# Side-chain choices for a helical minibinder against CheD

A cysteine in a short Gly-Ser-Cys loop is the landmark of this site on the probable chemoreceptor glutamine deamidase CheD, from Gammaproteobacteria. The starting binder was a 66-residue design whose two helices lay across that loop and its surroundings.

Target sequence: MRKPEHIIEIFLQPGELYFGDRYTRIRTLLGSCVSIVMWHREALIGGMCHYMLPTRKQHDGSPHQPDGRYADEALYMLLNEIKESGTKAREYRISLFGGGNMFGRPVRYEIGQQNIEAGLALLTAHRLPCHATHVGGEGHRNLIFDIWSGHIALRHVNPVQTPGRRNEASLS

Starting binder: RKERKDALRKLLEKILQVFDALLKYYRRRARDAGDDKEEAEEANRIRIELIDIQQGVVVIFFNLIN

Computed backbone of the complex, before any changes:
């Protein structure tokens, strides 16, 4: 689908989620955080989340409003948007991005890797495939998702690399 | 010590509340700039810097709390 003449541009901040239509572009910046992107090629709808942490332990004991900062709750919110749209999650192309190491050296608990593992495990638990990934490594990612085409533009920037070197990829 | 980990978790939550407020403020400034591209670009530049710092803080605290 060609880019519409008039679009809505959303900059998704950590903990936020957006589900839009063919007139929507969603942008985000990912360090150790992870985005799950879901796109419906026939309805030209889709969404993106931006979670910061795998899970919070209080899930077992208390009702609460979902919080997009946590992987399981962010996916729950995306799946609820899909249900409300009248489409099924299995009809979506699903991609996962982010989870980088911001400091360029090992730490006892690398949150980026834990966020990657949580996202993949949650997709598996829901019996959903992951069609594409661009995860891990060092530095951060600039991500653009165009719902009218399903195109995902990604630029991977490593802040500890020599100036002038950048990791760039285009996903479509 | 469980008490120290609980204190660190509470501190992180307060810090995240500060970042949430700042991010919302600059998102509003960018939206409210209207046709002032320079003001909107400055507000958005600040938002990106805040997001980068926020993610660094989360990494540090997560490793301290484990």
């Amino acid at each position: 689908m060609r880019k519409p003449e008039h679009i809505i541009e959303i900059f998704l901040q950590p903990g936020e989620l957006y589900f839009g239509d063919r007139y929507t572009r969603i942008r985000t910046l990912l360090g150790s955080c992870v985005s799950i992107v879901m796109w419906h090629r026939e309805a030209l709808i889709g969404g993106m989340c931006h979670y910061m942490l795998p899970t919070r332990k209080q899930h077992d004991g208390s009702p609460h409003q979902p919080d997009g900062r946590y992987a399981d709750e962010a996916l729950y919110m995306l799946l609820n948007e899909i249900k409300e749209s009248g489409t099924k999650a299995r009809e979506y192309r699903i991609s996962l991005f982010g989870g980088g190491n911001m400091f360029g050296r090992p730490v006892r608990y690398e949150i980026g890797q834990q966020n990657i593992e949580a996202g993949l495990a949650l997709l598996t638990a829901h019996r959903l495939p992951c069609h594409a990934t661009h995860v891990g490594g060092e530095g951060h990612r600039n991500l653009i998702f165009d719902i009218w085409s399903g195109h995902i533009a990604l630029r991977h920037v490593n802040p500890v690399q020599t100036p002038g070197r950048r990791n760039e990829a285009s996903l479509s | 010590r469980k008490e120290r980990k609980d204190a660190l978790r509470k501190l992180l939550e307060k810090i995240l509340q500060v970042f949430d407020a700042l991010l919302k403020y600059y998102r509003r400034r960018a939206r409210d700039a209207g046709d002032d591209k320079e003001e909107a670009e400055e507000a958005n530049r600040i938002r990106i810097e805040l997001i980068d710092i926020q993610q660094g803080v989360v990494v540090i605290f997560f490793n301290l709390i484990n």

All structures and binding effects here were computed by a prediction model, not measured at the bench. Each mutant was built on the working design, meaning the best one up to that point, and compared with it. Substitutions always refer to the binder.

## 1. V59F/N63G

On the binder's second helix, Val59 rested against target Phe103 and Ile111, while Asn63 lay against target Tyr109 and hydrogen-bonded to its backbone. Replacing both was predicted to weaken binding. The mutant could not be placed reliably, so its contacts were unknown. Crowding by phenylalanine and loosening of the helix by glycine were both plausible causes.

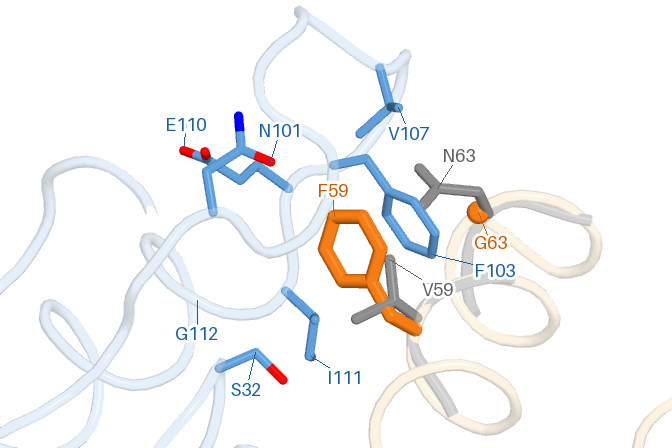
V59F/N63G overlaid on the earlier pose, with old side chains gray, new ones orange and target residues, including Phe103, Val107 and Ile111, blue. The close-ups each come from a single predicted structure, whose polar contacts are dashed; only those that persist from model to model count as bonds in the text.

## 2. V59L

Binder Val59, next to target Phe103 and Ile111, was changed to leucine alone. This too was predicted to weaken binding, and no dependable pose emerged. Extra hydrocarbon was apparently not what this spot needed, perhaps because leucine's forked end fitted it poorly.

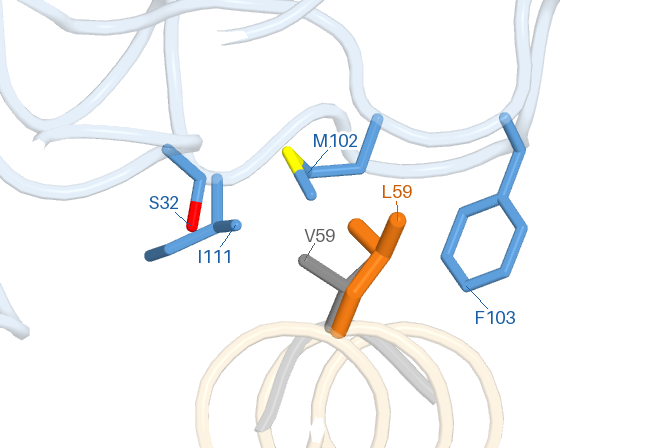
V59L overlaid on the earlier pose, beside target Ser32, Met102, Phe103 and Ile111.

## 3. R47S/N63E

Both original residues made hydrogen bonds from the binder's second helix, Arg47 to target Gln13 and Asn63 to the backbone of target Tyr109. The model predicted weaker binding and left the mutant's position uncertain. Serine may have been too short to reach Gln13, but its effect could not be separated from the glutamate's.

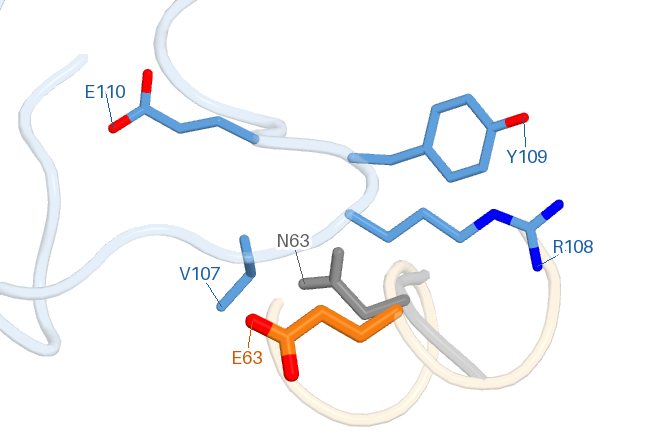
N63E overlaid on the earlier pose, with target Val107, Arg108, Tyr109 and Glu110.

## 4. R47V

Here only binder Arg47, the hydrogen-bond partner of target Gln13, was replaced. Valine was predicted to weaken binding, again without a trustworthy pose. Like serine, it is short and less suited to a helix than arginine, so lost reach or a less stable helix could explain both results.

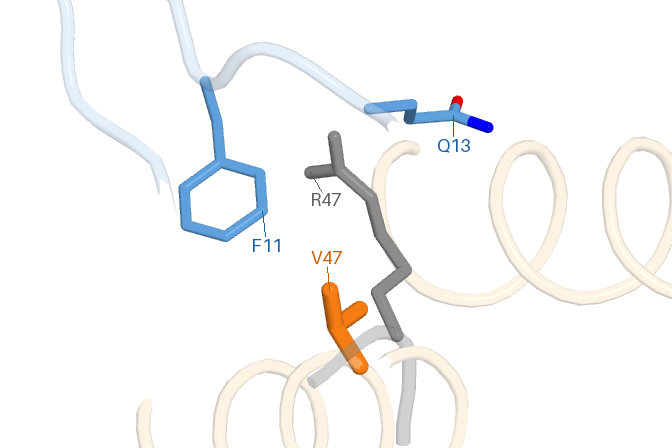
R47V beside target Phe11 and Gln13.

## 5. E13R/N63M

Glu13, on the binder's first helix, formed a salt bridge with target Arg69, and binder Asn63 held the backbone of target Tyr109. Together the substitutions were predicted to weaken binding. No reliable contacts could be read. The charge reversal would have put arginine near arginine, and methionine could not donate asparagine's hydrogen bond, so either might have contributed.

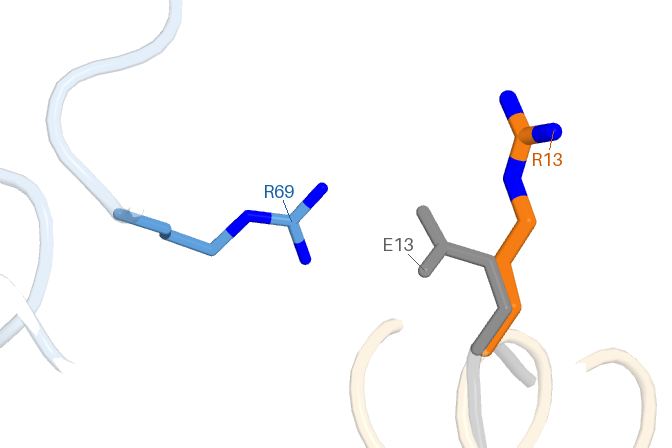
E13R overlaid on the earlier pose, near target Arg69.

## 6. N63Y

This mutant changed only binder Asn63, which touched target Tyr109 and bonded to its backbone. Predicted binding was essentially unchanged, and the starting sequence remained the working design. The new tyrosine leaned on target Val107 instead, possibly trading one contact for another of similar value. The asparagine's hydrogen bond therefore looked replaceable.

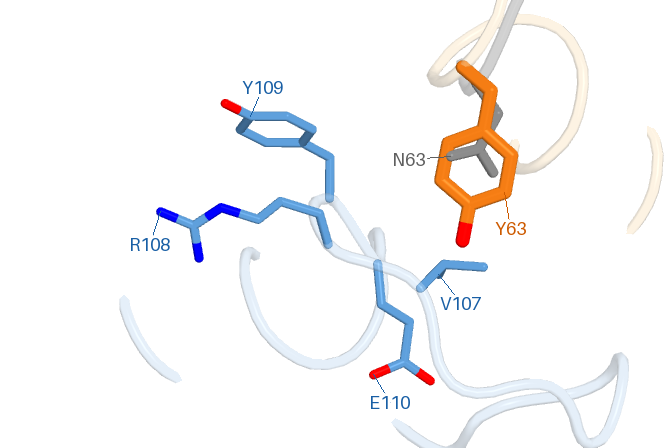
N63Y with target Val107, Arg108, Tyr109 and Glu110.

## 7. Q55N

From the second helix, binder Gln55 reached the target's cysteine loop, touching Gly31 and Cys33 and hydrogen-bonding to the Ser32 backbone. Shortening it to asparagine was predicted to weaken binding. The pose was uncertain, but a neutral amide one methylene shorter may have held the loop less well.

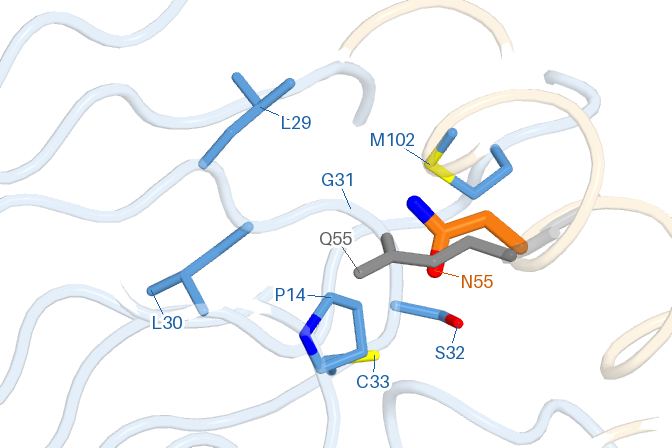
Q55N among target residues including Gly31, Ser32, Cys33 and Met102.

## 8. Q55Y

Tyrosine was next to replace binder Gln55 against target Gly31, Ser32 and Cys33. The prediction was weaker binding, with no convincing placement of the binder. A rigid ring was probably hard to accommodate so close to the loop's backbone.

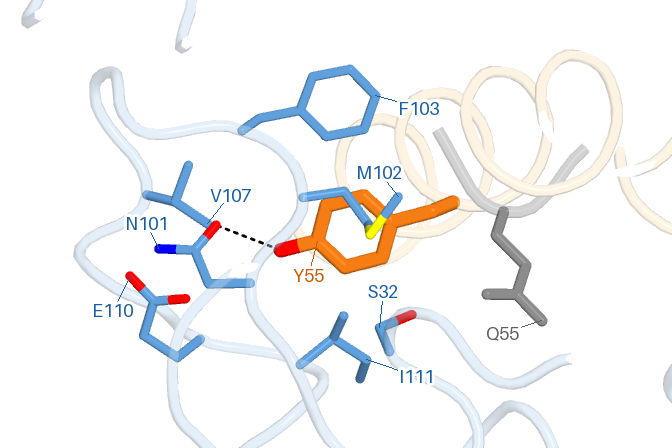
Q55Y among target residues including Ser32, Met102, Phe103 and Ile111.

## 9. V59Q

Binder Val59, with its nonpolar contacts to target Phe103 and Ile111, became glutamine. The substitution was predicted to strengthen binding greatly, and this mutant became the working design.

Gln59 kept both packing partners and added hydrogen bonds to the backbone of target Tyr109 and Ile111. Loops often leave backbone groups unpaired, and glutamine's slender stem probably supplied the packing while its amide reached those groups, as the side chains of valine, leucine and phenylalanine could not. The gain came even though binder Glu13 lost its salt bridge to target Arg69 and binder Asn63 let go of Tyr109.

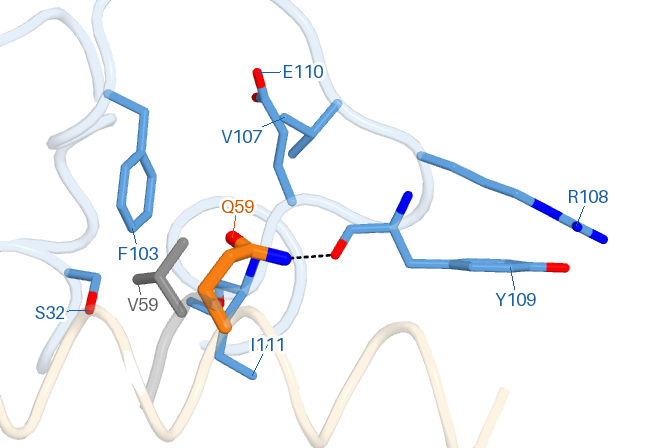
V59Q with target residues including Phe103, Tyr109, Glu110 and Ile111.

## 10. R27K/N66W

Arg27, on the binder's first helix, bonded to the backbone of target Phe11, lay against Gln13 and formed a salt bridge with Glu16. The binder's terminal Asn66 rested on target Tyr109. This pair was predicted to weaken binding sharply.

Lys27 kept only the backbone bond, and Trp66 left Tyr109 and merely grazed target Thr55. Arginine's broad guanidinium group can serve several partners at once, which lysine apparently could not match, although the loss at position 66 may also have mattered.

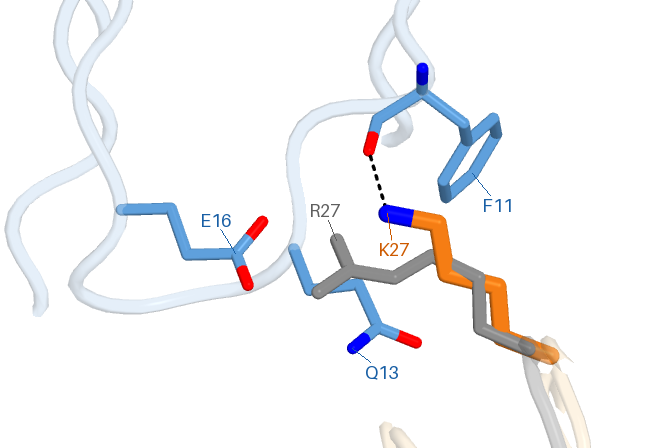
R27K with target Phe11, Gln13 and Glu16.

## 11. L23I/F62I

Binder Leu23, on the first helix, only brushed target Gln13 and Pro14. Phe62, on the second, sat among target Pro54, Tyr109, Ile111 and Gln114. Isoleucine at both positions was predicted to weaken binding by a wide margin.

Ile62 retained Tyr109 and Ile111 alone, while Ile23 skimmed Gln13. Binder Val58 gained contact with target Ile111, but binder Arg27 lost its bond to target Phe11, and binder Gln54 left target Pro14. Removing the ring seemed the likelier cause, since isoleucine spans less surface, but neither substitution was tried alone.

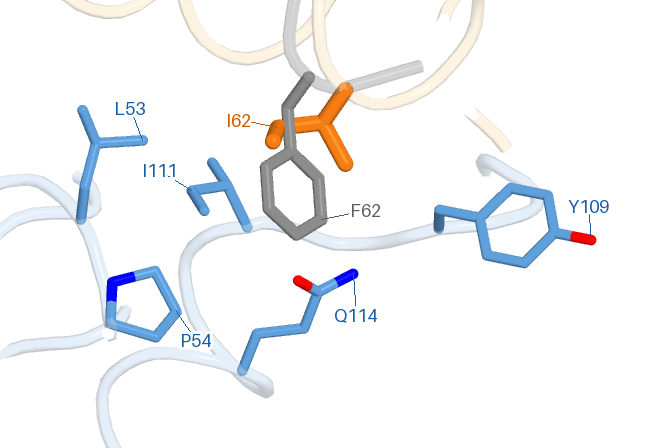
F62I with target Leu53, Pro54, Tyr109, Ile111 and Gln114.

## 12. Q17E/G56W

Both binder residues were peripheral: Gln17 on the first helix just reached target Arg69, and Gly56 on the second just reached target Phe103. Predicted binding stayed about level, so neither substitution was kept. Trp56 settled against Phe103, while Glu17 made no salt bridge and remained at the edge of Arg69. The contacts did not explain why the added packing brought no net gain.

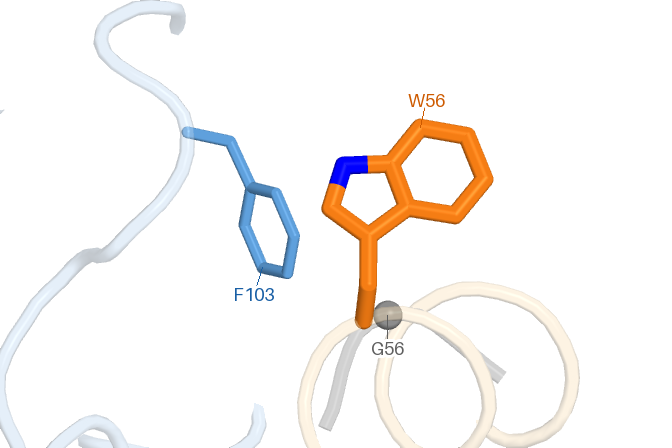
G56W beside target Phe103.

## 13. Q17D/Q55D

Aspartate replaced binder Gln17, in glancing contact with target Arg69, and binder Gln55, which lay on target Gly31 and Cys33 and bonded to the Ser32 backbone. The pair was predicted to strengthen binding substantially, and both joined Gln59 in the working design.

Asp17 formed a salt bridge with Arg69. Asp55 pressed against Ser32 and hydrogen-bonded to its side chain as well as its backbone. A compact carboxylate is well suited to accepting bonds from a neighbouring hydroxyl and backbone NH, so either aspartate could have driven the gain. Binder Asn63 also recovered its contacts with target Tyr109, although binder Gln54 left target Pro14 and binder Asp20 came near the like charge of target Glu16.

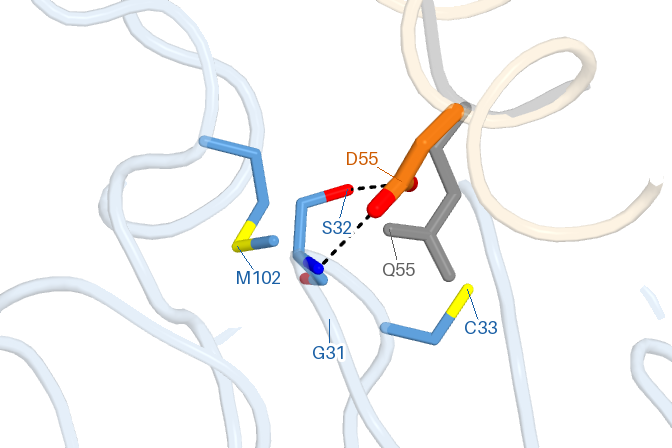
Q55D with target Gly31, Ser32, Cys33 and Met102.

## 14. D55L

Binder Asp55, hydrogen-bonded to target Ser32, was exchanged for leucine, which has a similar outline but no polar end. This was predicted to weaken binding severely.

Leu55 made only faint contact with target Gly31, Ser32, Cys33, Phe103 and His140. Elsewhere, binder Leu16 lost a backbone hydrogen bond with target Arg69, and binder Asn63 released target Tyr109. New packing of binder Leu12 on target Leu53 and binder Gln54 on target Pro14 did not compensate. The single substitution suggested that this loop needed polar partners more than it needed filling.

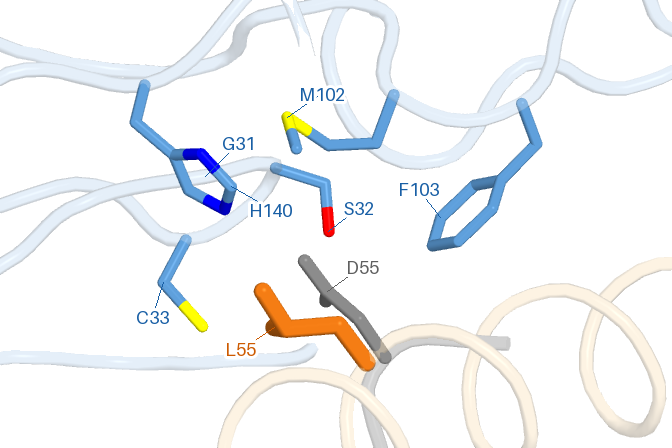
D55L with target Gly31, Ser32, Cys33, Met102, Phe103 and His140.

## 15. L16F

Leu16, on the binder's first helix, lay against target Met52 and Arg69 and shared a backbone hydrogen bond with the latter. Enlarging it to phenylalanine was predicted to weaken binding. The ring kept both neighbours and added target Leu53, but the hydrogen bond disappeared, as did the packing of binder Asn63 on target Tyr109. The extra bulk may have shifted how the binder sat.

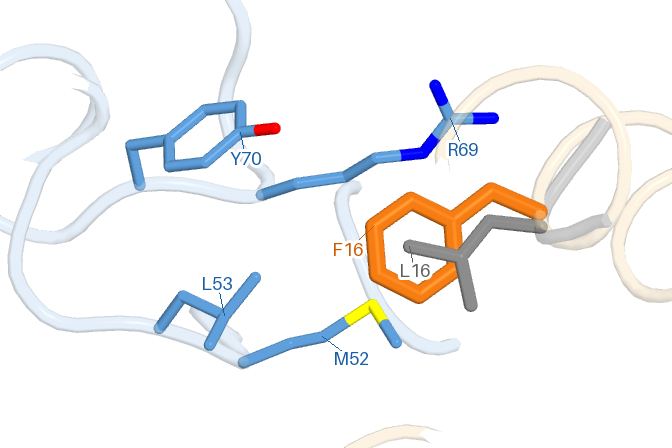
L16F with target Met52, Leu53, Arg69 and Tyr70.

## 16. D52S/D55E

On the binder's second helix, Asp52 hydrogen-bonded to target His140 and Asp55 to target Ser32. Changing both was predicted to weaken binding markedly.

Ser52 had no lasting contact with the target. Glu55 preserved the bonds to Ser32 and packed against it and target Gly31 and Met102, so its contacts showed no obvious defect. The cost may have come from losing His140, from fitting a longer acid into the same space, or from both.

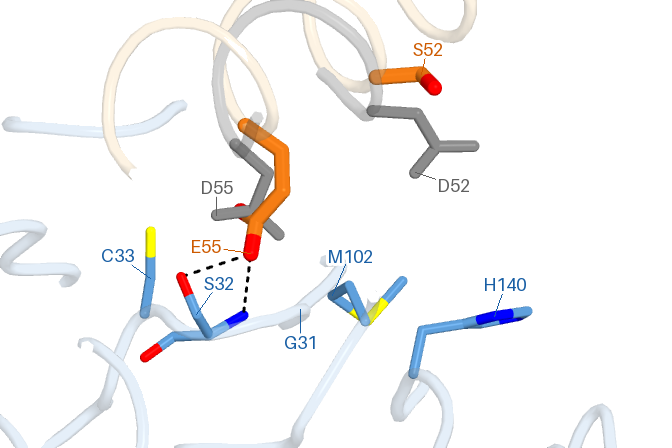
D52S/D55E with target Gly31, Ser32, Cys33, Met102 and His140.

## 17. R9W/D52F

Arg9, on the binder's first helix, lay against target Arg56, while binder Asp52 bonded to target His140. Making both aromatic was predicted to strengthen binding, and the substitutions were kept.

Trp9 rested on target Leu53 and Lys57, and Phe52 fitted against target Leu29, Met102 and His140. Unlike serine, phenylalanine replaced the lost hydrogen bond with nonpolar packing, while tryptophan removed a positive charge from beside another. Either change could have accounted for the gain.

The surroundings adjusted too. Binder Glu13 gave up a salt bridge with target Arg56 and took over from binder Leu16 in making a backbone bond with target Arg69. Binder Ile51 and Asp55 gained contact with target Phe11 and Gly31, respectively, and binder Asp20 no longer sat close to target Glu16.

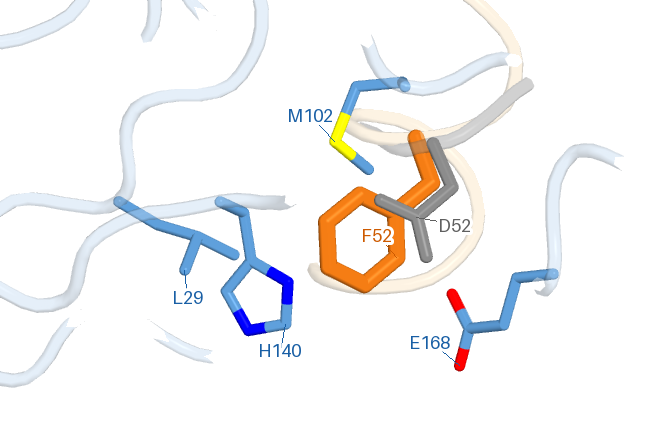
D52F with target Leu29, Met102, His140 and Glu168.

## What the predictions favored against CheD

The best design overall was mutant 17, which carried R9W/Q17D/D52F/Q55D/V59Q relative to the start. It was predicted to bind far more strongly than the starting binder, with a confidently modelled interface.

Final binder: RKERKDALWKLLEKILDVFDALLKYYRRRARDAGDDKEEAEEANRIRIELIFIQDGVVQIFFNLIN

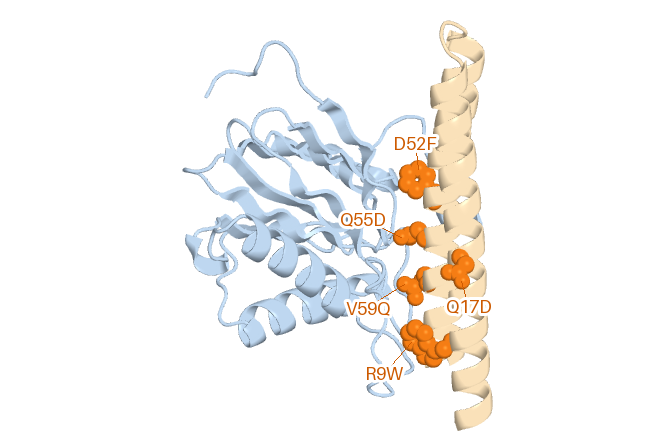
The final complex, with the target pale blue, the binder pale orange and the side chains that differ from the start as orange spheres.

The predictions favored polar side chains where the binder's second helix met the backbone of target loops. The clearest case was glutamine at binder position 59, which packed against target Phe103 and Ile111 while bonding to the nearby backbone. Aspartate at binder position 55 suited target Ser32 far better than leucine did.

Around those residues, the best design placed aromatic rings at binder positions 9, 52 and 62. It also matched binder Asp17 with target Arg69 and binder Arg27 with target Glu16. Support for these choices came from paired substitutions, so their individual worth remained uncertain. Binder Arg47, reaching target Gln13, was favored over valine in a direct comparison.

The binder substitutions that the predictions disfavored on their own were leucine at 59, asparagine, tyrosine or leucine at 55, valine at 47 and phenylalanine at 16. Paired results also argued for caution about shrinking Phe62, swapping Arg27 for lysine, lengthening Asp55 or reversing the charge of Glu13. Added bulk was no general route to stronger predicted binding: next to the loop backbones, the model preferred a side chain with the length and polarity to form hydrogen bonds.